The target was the putative Se/S carrier protein-like domain-containing protein from Vagococcus.

Target sequence: MNEYYLLSFDSTHQAIKSETLLKGTDYTFRLIPTPGEITAGCGLTLKTEQDVHAIVDFLKERSITWHGLYQVISESGTKVYQEIK

Starting antibody Fv, with heavy (HC) and light (LC) chains each numbered sequentially: VH: EVQLVESGPALVKPTQTLTLTCSFSGFSLSDSVLIISWIRQPPGKALEWLALILHYRDFDYITYSSSLKTRLTISKDTSKSQVVLTMTNMDPVDTATYYCARDSLDLEAMAGGFDLWGRGTLVTVSS VL: QPVLTQPPSASGTPGQRVTISCSGSSSNKIGYSISWYQQVPGTAPKLLIYGNDNRPSGVPDRFSGSKSATSASLAISGLQSEDEADYYCAAEDSSNGDTRVFGGGTKLTVL

Structure prediction before any mutation:
């Protein structure tokens, strides 16, 4: 069972600024092309396998907004995308 | 200094495929984020955005104008510092000046705009 | 698909202040980030304003931008004869990835 989180953004500028801020931390993440299965305002999405809520809180404190937050779970070779709050 | 120069044919016959090249200099794709758009302007008419390619680290992201998506393909050649646009099934209404332009990134403002434009290349579609 | 509406023309006399509007269409959305371009006939467009109200280096401070929920405006104070040009707004369409939309353009005449 493989599990990770996706954080989509309203703009490329917010996605890249998020990366810039997070590179100063010990959080693990990367920017990926936005999967077709989620909604986003731009083509860049943050992927992380760690606790995403820590990343979300860090970004919120720095006035970054995002489009959506998703949990992705692989079940029997099929990916399930579930939006979370 | 970053420069953009469009190149391609001045005359294309109806139904032919147009290939345009945007050459850029003063900038390396391997070390930066680069967003290039193609924009056209029919004579005496408004600007129309066509497509973009975003180069980010080890991948590209591409999107197209929804009305022209089936006719457009954008790609890049990193070794030549070029972005290439193809447009299939050209028609006289596609006669326009074609520009490539860089979309800027101001991360403090969380915004950008087309801050660098090529000079444009006029493409006439005529029998 | 958002449509940006601009008046087709505007005019003023030297020294006056002129505004050019840019408004959304059926959904009344204007987009998150508005940019403005000046195009002198026969030349490529030039960026005047980005991010609603930011002015790139080299653009005179008599050019300014503003945005409300449904519209954006470019203001030109101290109008000069060389300001006679076409002006375009553009918006980032956040609902469809990184797509862009231009307004129809406004021809500014300096009388």
């Amino acid at each position: 069972m493989n599990e990770y989180y996706l954080l989509s953004f309203d703009s490329t500028h917010q996605a890249i600024k998020s990366e810039t801020l997070l590179k100063g931390t010990d959080y693990t993440f990367r920017l990926i092309p936005t999967p077709g299965e989620i909604t986003a305002g731009c083509g860049l999405t943050l992927k992380t396998e760690q606790d995403v809520h820590a990343i979300v809180d860090f970004l919120k404190e720095r006035s970054i907004t995002w489009h959506g937050l998703y949990q992705v779970i692989s079940e029997s070779g099929t990916k399930v995308y579930q939006e979370i709050k | 200094e970053v420069q953009l120069v469009e190149s391609g044919p001045a005359l294309v016959k109806p139904t032919q495929t147009l290939t345009l090249t945007c050459s850029f200099s003063g900038f390396s794709l391997s070390d930066s984020v680069l967003i290039i758009s193609w924009i056209r302007q029919p004579p005496g008419k408004a600007l129309e955005w066509l497509a973009l390619i975003l180069h980010y680290r080890d991948f590209d992201y591409i999107t197209y104008s929804s009305s022209l998506k089936t006719r457009l393909t954008i790609s890049k050649d990193t070794s030549k510092s070029q972005v290439v646009l193809t447009m299939t099934n050209m028609d006289p209404v596609d006669t326009a000046t074609y520009y490539c332009a860089r979309d800027s990134l101001d991360l403090e403002a969380m915004a950008g705009g087309f801050d660098l434009w090529g000079r444009g290349t006029l493409v006439t579609v005529s029998s | 698909q958002p449509v940006l509406t601009q008046p087709p023309s505007a005019s003023g006399t030297p020294g006056q202040r002129v505004t050019i509007s840019c408004s959304g269409s059926s959904s009344n959305k204007i987009g998150y980030s508005i940019s403005w371009y000046q195009q002198v006939p026969g030349t490529a467009p030039k960026l005047l304003i980005y991010g609603n109200d930011n002015r790139p280096s080299g653009v005179p401070d008599r050019f300014s931008g503003s945005k409300s929920a449904t519209s954006a405006s470019l203001a030109i104070s101290g109008l000069q004869s060389e300001d006679e040009a076409d002006y375009y707004c553009a918006a980032e369409d956040s609902s469809n990835g990184d797509t862009r939309v231009f307004g129809g353009g406004t021809k500014l005449t300096v009388l």

Every structure here was computed rather than measured, and every verdict on binding was a prediction drawn from a modelled interface.

## Mutant 1

HC Met110Gly/LC Asp98Glu showed improved predicted binding and became the baseline. In CDR-H3, Met110 had rested against the target's Gln14, Lys17 and Ile64; glycine traded that for a backbone hydrogen bond to Gln14. In CDR-L3, the longer Glu98 preserved the aspartate's contacts with target Thr12, Cys42 and Gly43. Nearby, HC Asp103 and LC Glu92 gained hydrogen bonds to target His13, perhaps outweighing the lost packing.

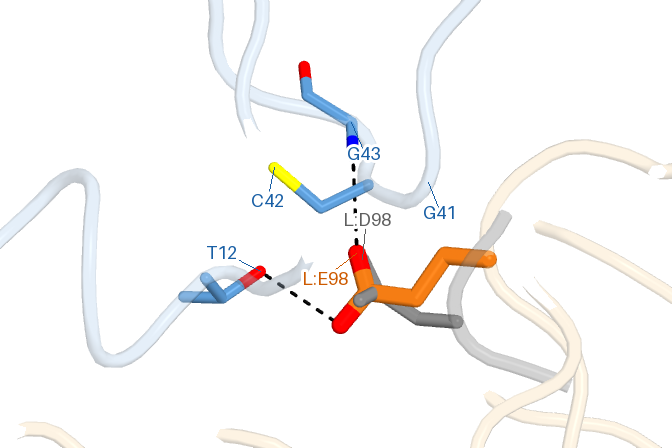
LC Asp98Glu, old side chain gray and new orange, with target Thr12, Gly41, Cys42 and Gly43 in blue. These views use one predicted model apiece and draw its polar contacts as dashes; the description keeps to bonds found in a majority of the models.

## Mutant 2

With HC Tyr56His/HC Ala111Val/LC Ser33Gly, the baseline was roughly matched in predicted binding, and it stayed. Tyr56, in CDR-H2, had spanned the target's Ile16, Glu19, Leu31 and Leu44. The smaller histidine held only Glu19, hydrogen bond included. HC Arg57 lost its salt bridge to Glu19, but new packing by HC Phe59 and Leu107 may have compensated. The other mutated positions made little or no contact.

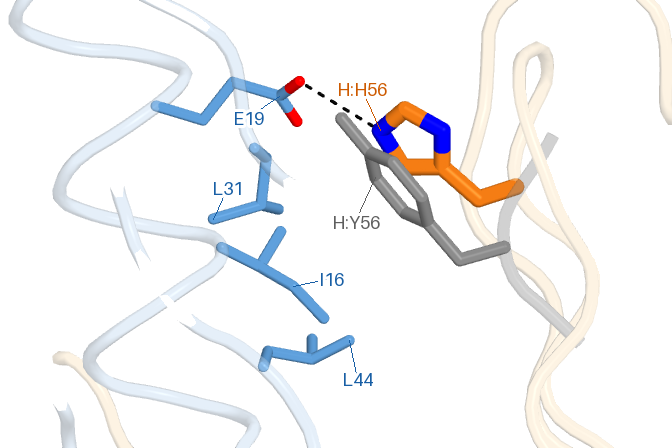
HC Tyr56His with target Ile16, Glu19, Leu31 and Leu44.

## Mutant 3

HC Tyr56His/HC Leu107Thr/LC Asn96Leu was a weaker predicted binder than the baseline. His56 again held only Glu19 on the target. Thr107, in CDR-H3, settled against target Thr20, which leucine had merely grazed, while LC position 96 stayed clear. However, HC Ile35 and Leu54 left target Thr12, and HC Ser104 lost its backbone bond to His13, suggesting a looser grip on the start of that helix.

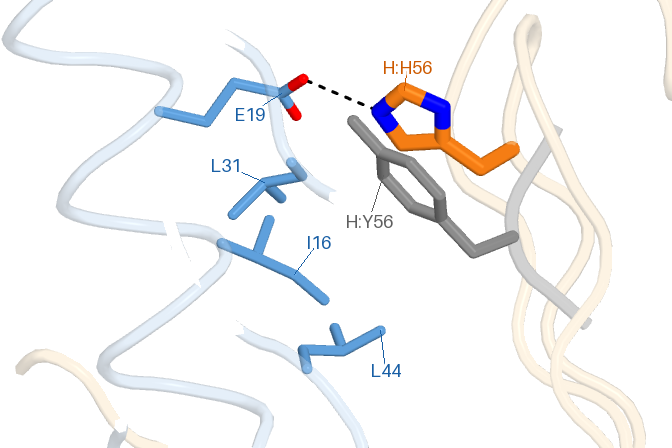
HC Tyr56His beside target Ile16, Glu19, Leu31 and Leu44.

## Mutant 4

Engagement of the target by HC Tyr56Leu/LC Tyr32His/LC Gly97Ala was predicted to intensify, making this the baseline. Leu56 kept only the nonpolar contact with target Leu44, and His32, in CDR-L1, kept Asp10 while releasing Ser11 and Gln14. Ala97's added methyl met target Cys42. Meanwhile, HC Ile35 and Leu54 moved onto target Ile16, and HC Arg57 bonded to the Phe29 backbone. Smaller side chains may have let the antibody reseat, though no mutation could be credited alone.

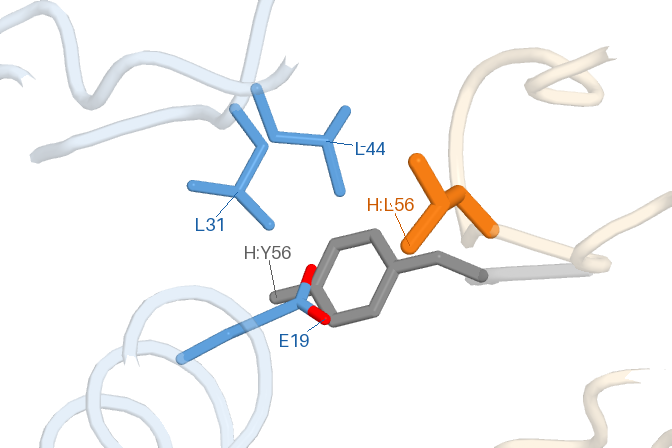
HC Tyr56Leu with target Glu19, Leu31 and Leu44, the old binder superimposed on the new pose.

## Mutant 5

HC Arg57Tyr/HC Ser104Ile showed sharply reduced predicted binding. Tyrosine lay against the target's Glu19 and Lys23 but gave up arginine's hydrogen bond to the Phe29 backbone. Ile104 lost serine's faint contact with target His13. Their neighbours suffered too, with HC Phe59 leaving target Ile32 and HC Leu105 leaving Lys17, so both loops probably fitted less well.

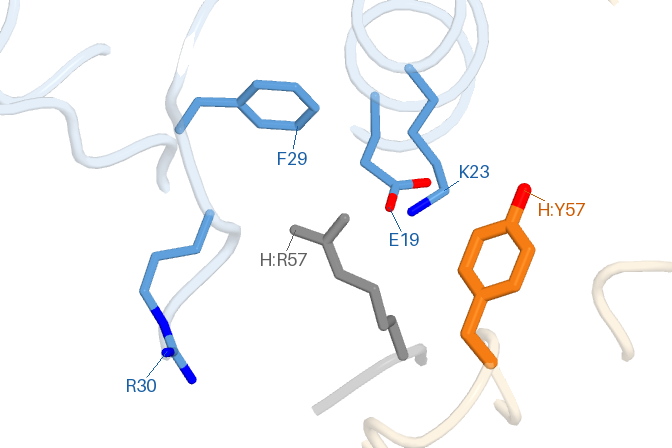
HC Arg57Tyr with target Glu19, Lys23, Phe29 and Arg30.

## Mutant 6

Against HC Ile35Leu/HC Tyr61Leu, the baseline remained the better predicted binder. In CDR-H1, simply moving a side-chain branch cost position 35 its contact with target Ile16. In CDR-H2, Leu61 still covered target Gly43 and Leu44 but could not replace tyrosine's hydrogen bond to the Gly43 backbone. HC Arg57 also released target Phe29, and new CDR-L3 bonds to the target's backbone apparently fell short of compensating.

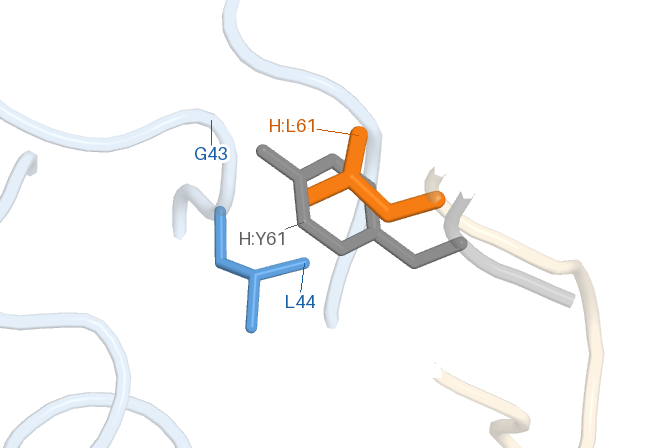
HC Tyr61Leu with target Gly43 and Leu44.

## Mutant 7

HC Tyr61Phe/HC Asp103Leu/LC Asn96Leu was modelled as a weaker binder than the baseline. Phe61 kept its packing but lacked the hydroxyl that had bonded to target Gly43. Leucine at 103 likewise removed aspartate's hydrogen bond to His13. The pose shifted, bringing LC Leu96 onto that histidine while HC Leu105 left both it and Lys17. Nonpolar contact seemed a poor substitute for the polar anchor there.

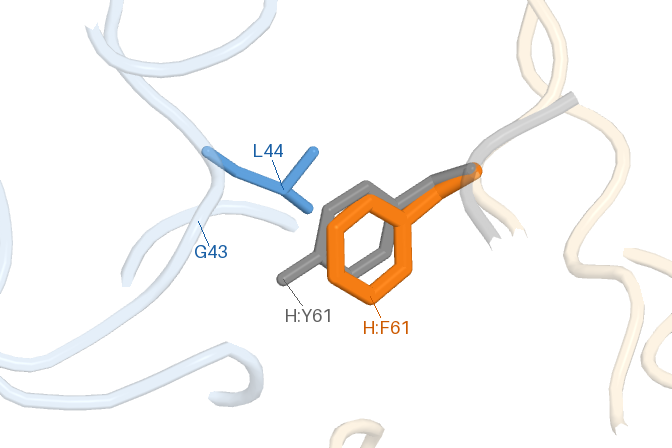
HC Tyr61Phe with target Gly43 and Leu44.

## Mutant 8

Engagement by HC Asp58Asn/HC Tyr61Leu/LC Ser95Arg was predicted to wane. Leu61 again retained packing without the bond to target Gly43, and positions 58 and 95 only skimmed the target, before and after. HC Leu54 left target Ile16, while HC Arg57 exchanged its Phe29 bond for a place near Lys23, where like charges may have repelled.

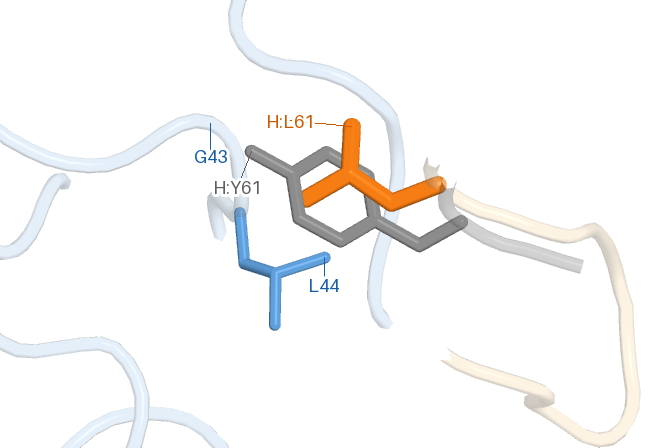
HC Tyr61Leu beside target Gly43 and Leu44.

## Mutant 9

HC Phe59Trp/HC Gly110Ser showed reduced binding in the model. Tryptophan preserved phenylalanine's contacts with the target's Leu31, Ile32, Pro33 and Leu44 and added a hydrogen bond to the Leu31 backbone. Ser110 bonded to target Lys17 instead of Gln14. But HC Leu56 lost target Leu44 and HC Tyr61 lost its Gly43 bond, so the larger ring may have crowded its neighbours.

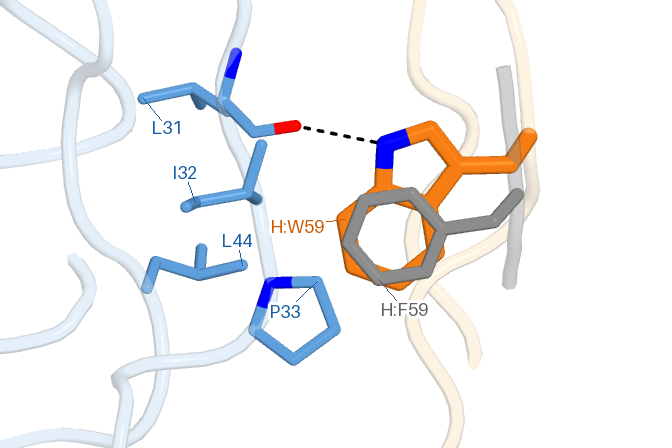
HC Phe59Trp with target Leu31, Ile32, Pro33 and Leu44.

## Mutant 10

Set against HC Tyr61Leu/HC Leu107Glu/LC Asp93Asn, the baseline was by far the better predicted binder. The mutant could not be placed reliably on the target, so its contacts offered no explanation. In the baseline, Leu107 had leaned on target Lys17 and Thr20, whereas Asp93 had only brushed Gly41. Putting a charge into that leucine's packing site was one plausible cause.

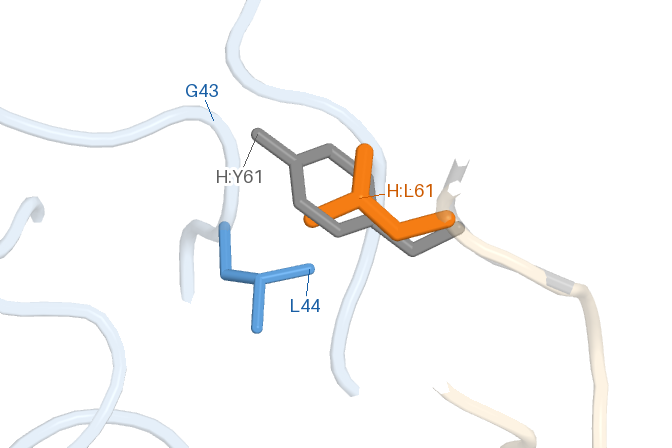
HC Tyr61Leu with target Gly43 and Leu44.

## Mutant 11

HC Leu56His/HC Tyr61Leu/LC Asn96Leu was a stronger predicted binder than the baseline and replaced it. Histidine left target Leu44 and restored the hydrogen bond to Glu19, which leucine could not make, while HC Leu54 took over Leu44. Leu61 touched only Gly43, and Leu96 made no lasting contact. LC Glu98 gained bonding and packing at target Thr12. Notice that each new residue had appeared in an unsuccessful mutant, so their value apparently depended on their surroundings.

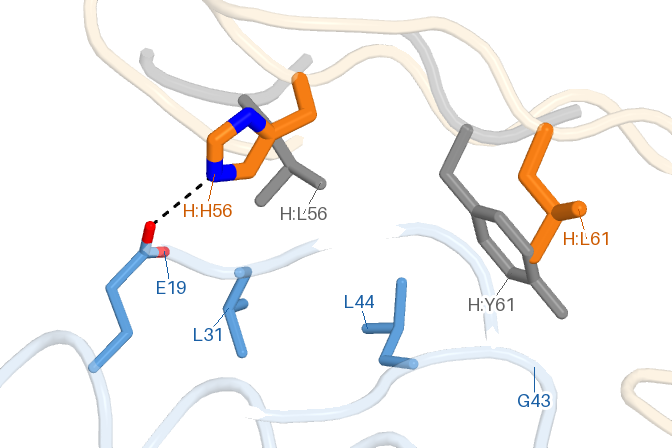
HC Tyr61Leu and HC Leu56His with target Glu19, Leu31, Gly43 and Leu44.

## Mutant 12

Engagement by HC Leu107Thr/LC Ser95Ile was predicted to fall steeply. Leu107 had packed against the target's Lys17 and Thr20, with a backbone hydrogen bond to Lys17. The shorter, more polar threonine scarcely reached either, and HC Leu105 lost Lys17 as well. LC position 95 remained out of contact. Leucine's longer hydrocarbon probably suited the carbon stretch of that lysine better.

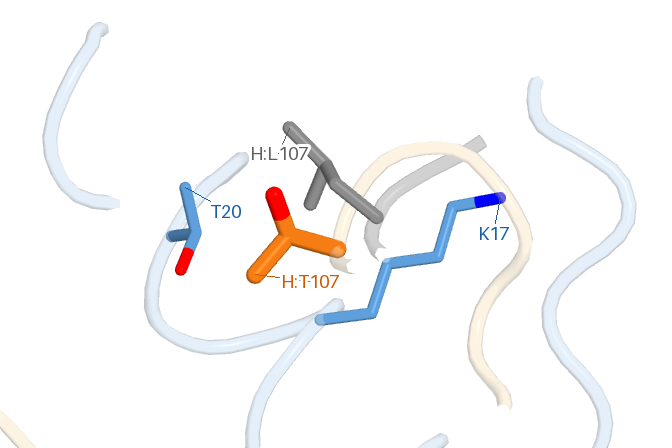
HC Leu107Thr with target Lys17 and Thr20.

## Mutant 13

LC Lys29Thr/LC Ser95Ile showed reduced predicted binding. Neither position, in CDR-L1 and CDR-L3 respectively, held the target before or after. LC Glu92 stopped packing against target Thr12, but the contacts otherwise explained little. Ser95Ile had now appeared in a milder setback without Leu107Thr, hinting that the threonine had deepened the previous one.

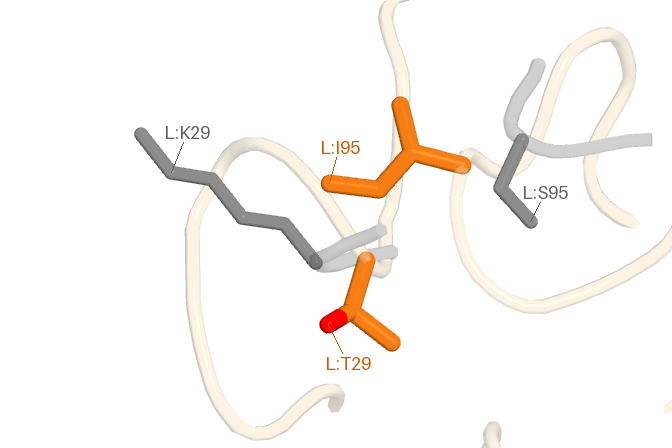
LC Ser95Ile and LC Lys29Thr, with no target residue near enough to draw.

## Mutant 14

Compared with HC Arg57Tyr/HC Ala109Ile, the baseline was expected to bind better. Arg57 by then had no regular partner, and tyrosine only grazed target Lys23. In CDR-H3, Ile109 reached Gln14 and Lys17 no better than alanine had. Meanwhile, HC Leu105 and Leu107 both lost their hold on target Lys17, suggesting that the added bulk disturbed the loop.

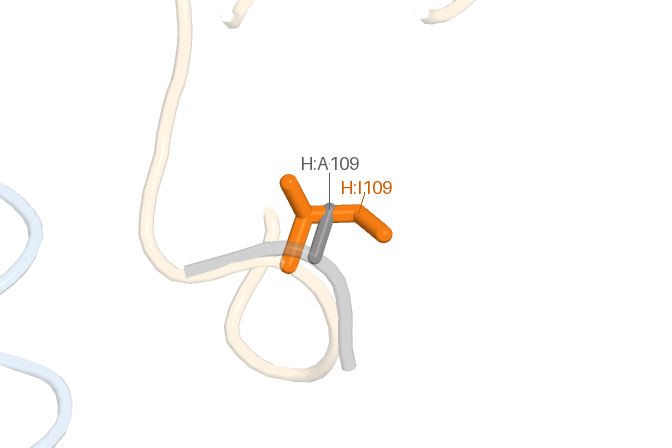
HC Ala109Ile, with no target residue close enough to show.

## Mutant 15

HC Ala109Leu/LC Arg100Phe was a weaker predicted binder than the baseline. Leu109 also stayed marginal to the target's Gln14 and Lys17, and Phe100, in CDR-L3, lost arginine's slight contact with Thr12. Once more, HC Leu105 left target Lys17 and HC Leu107 lost its backbone bond there. Seeing this with a differently branched side chain pointed toward size at 109 as the problem.

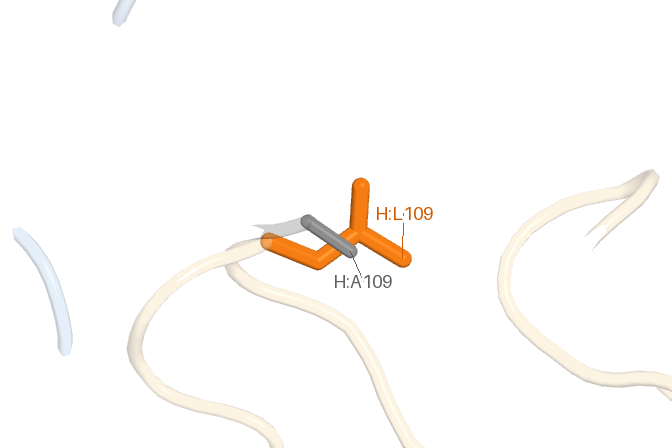
HC Ala109Leu, with no target residue within drawing range.

## Mutant 16

Engagement by HC Ala109Ile/HC Ala111Val/LC Ile34Val was predicted to drop sharply. Ile109 gained a backbone hydrogen bond to target Gln14, Val111 remained at the fringe of His13, and LC position 34 stayed out of contact. Yet HC Leu105 and Leu107 again let go of target Lys17. Val111 had been tolerated in mutant 2, so it may have become costly only alongside other changes in its loop.

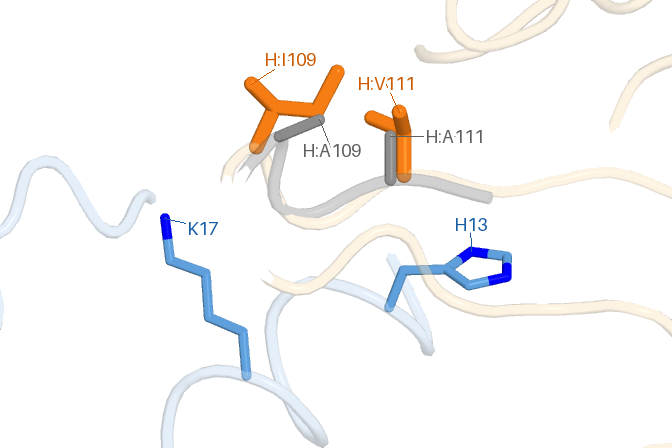
HC Ala109Ile and HC Ala111Val with target His13 and Lys17.

## Mutant 17

HC Leu107Thr/HC Ala109Ile/HC Ala111Val showed greatly reduced predicted binding. Thr107 surrendered leucine's hold on target Lys17 and Thr20, while the enlarged residues at 109 and 111 added no firm contact. HC Leu105 left Lys17, and HC Gly110 lost its backbone bond to Gln14. These beta-branched residues restrict the backbone, and together they may have kept CDR-H3 from following the target's helix.

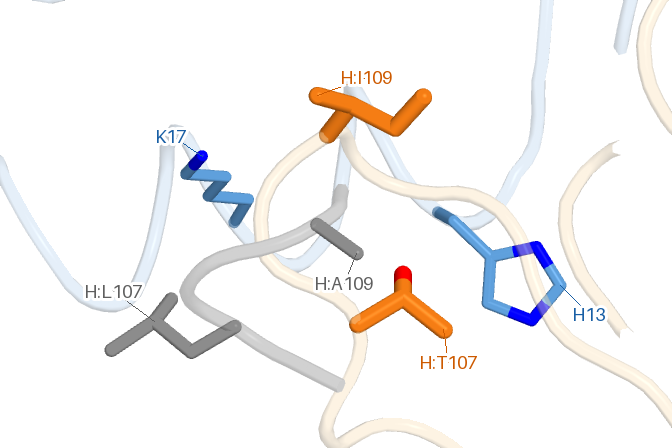
HC Leu107Thr and HC Ala109Ile with target His13 and Lys17, the old binder superimposed on the new pose.

## What the predictions favored

The best design was mutant 11, which had a confidently modelled interface and far better predicted binding than the start. It accumulated the changes from mutants 1, 4 and 11, amounting to HC Tyr56His/Tyr61Leu/Met110Gly and LC Tyr32His/Asn96Leu/Gly97Ala/Asp98Glu.

Final sequence: VH: EVQLVESGPALVKPTQTLTLTCSFSGFSLSDSVLIISWIRQPPGKALEWLALILHHRDFDLITYSSSLKTRLTISKDTSKSQVVLTMTNMDPVDTATYYCARDSLDLEAGAGGFDLWGRGTLVTVSS VL: QPVLTQPPSASGTPGQRVTISCSGSSSNKIGHSISWYQQVPGTAPKLLIYGNDNRPSGVPDRFSGSKSATSASLAISGLQSEDEADYYCAAEDSSLAETRVFGGGTKLTVL

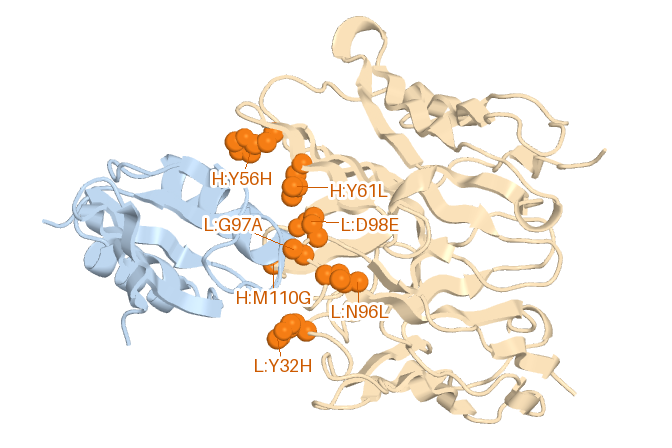
The whole final complex, target pale blue and binder pale orange, with side chains that differ from the start as orange spheres.

So what did this target want? Along its helix, the predictions favored leucines at HC 105 and 107, covering His13, Ile16, Lys17 and Thr20, with HC Val33 also against Ile16. Around them, the favored arrangement was polar: HC Asp103 bonded to target His13, and the backbones of HC Leu107, Glu108 and Gly110 bonded to Lys17 or Gln14. Small residues at HC 109 to 111 seemed to suit that fit.

On the target's strands, the predictions favored nonpolar packing, with HC Phe59 across Leu31, Ile32, Pro33 and Leu44, and HC Leu54 on Leu44. HC His56 supplied a hydrogen bond to target Glu19, though this position accepted several chemistries. From the light chain, the favored design brought Glu92 and Glu98 to target Thr12 and His32 to Asp10, with Glu98 and HC Leu61 meeting Gly43.

The predictions argued against threonine or glutamate at HC 107, bulk at 109, leucine at 103, tyrosine at 57 and tryptophan at 59, although each was tried only alongside other mutations. The most persistent warning was CDR-H3 losing its packing against the target's Lys17, which always came with weaker predicted binding.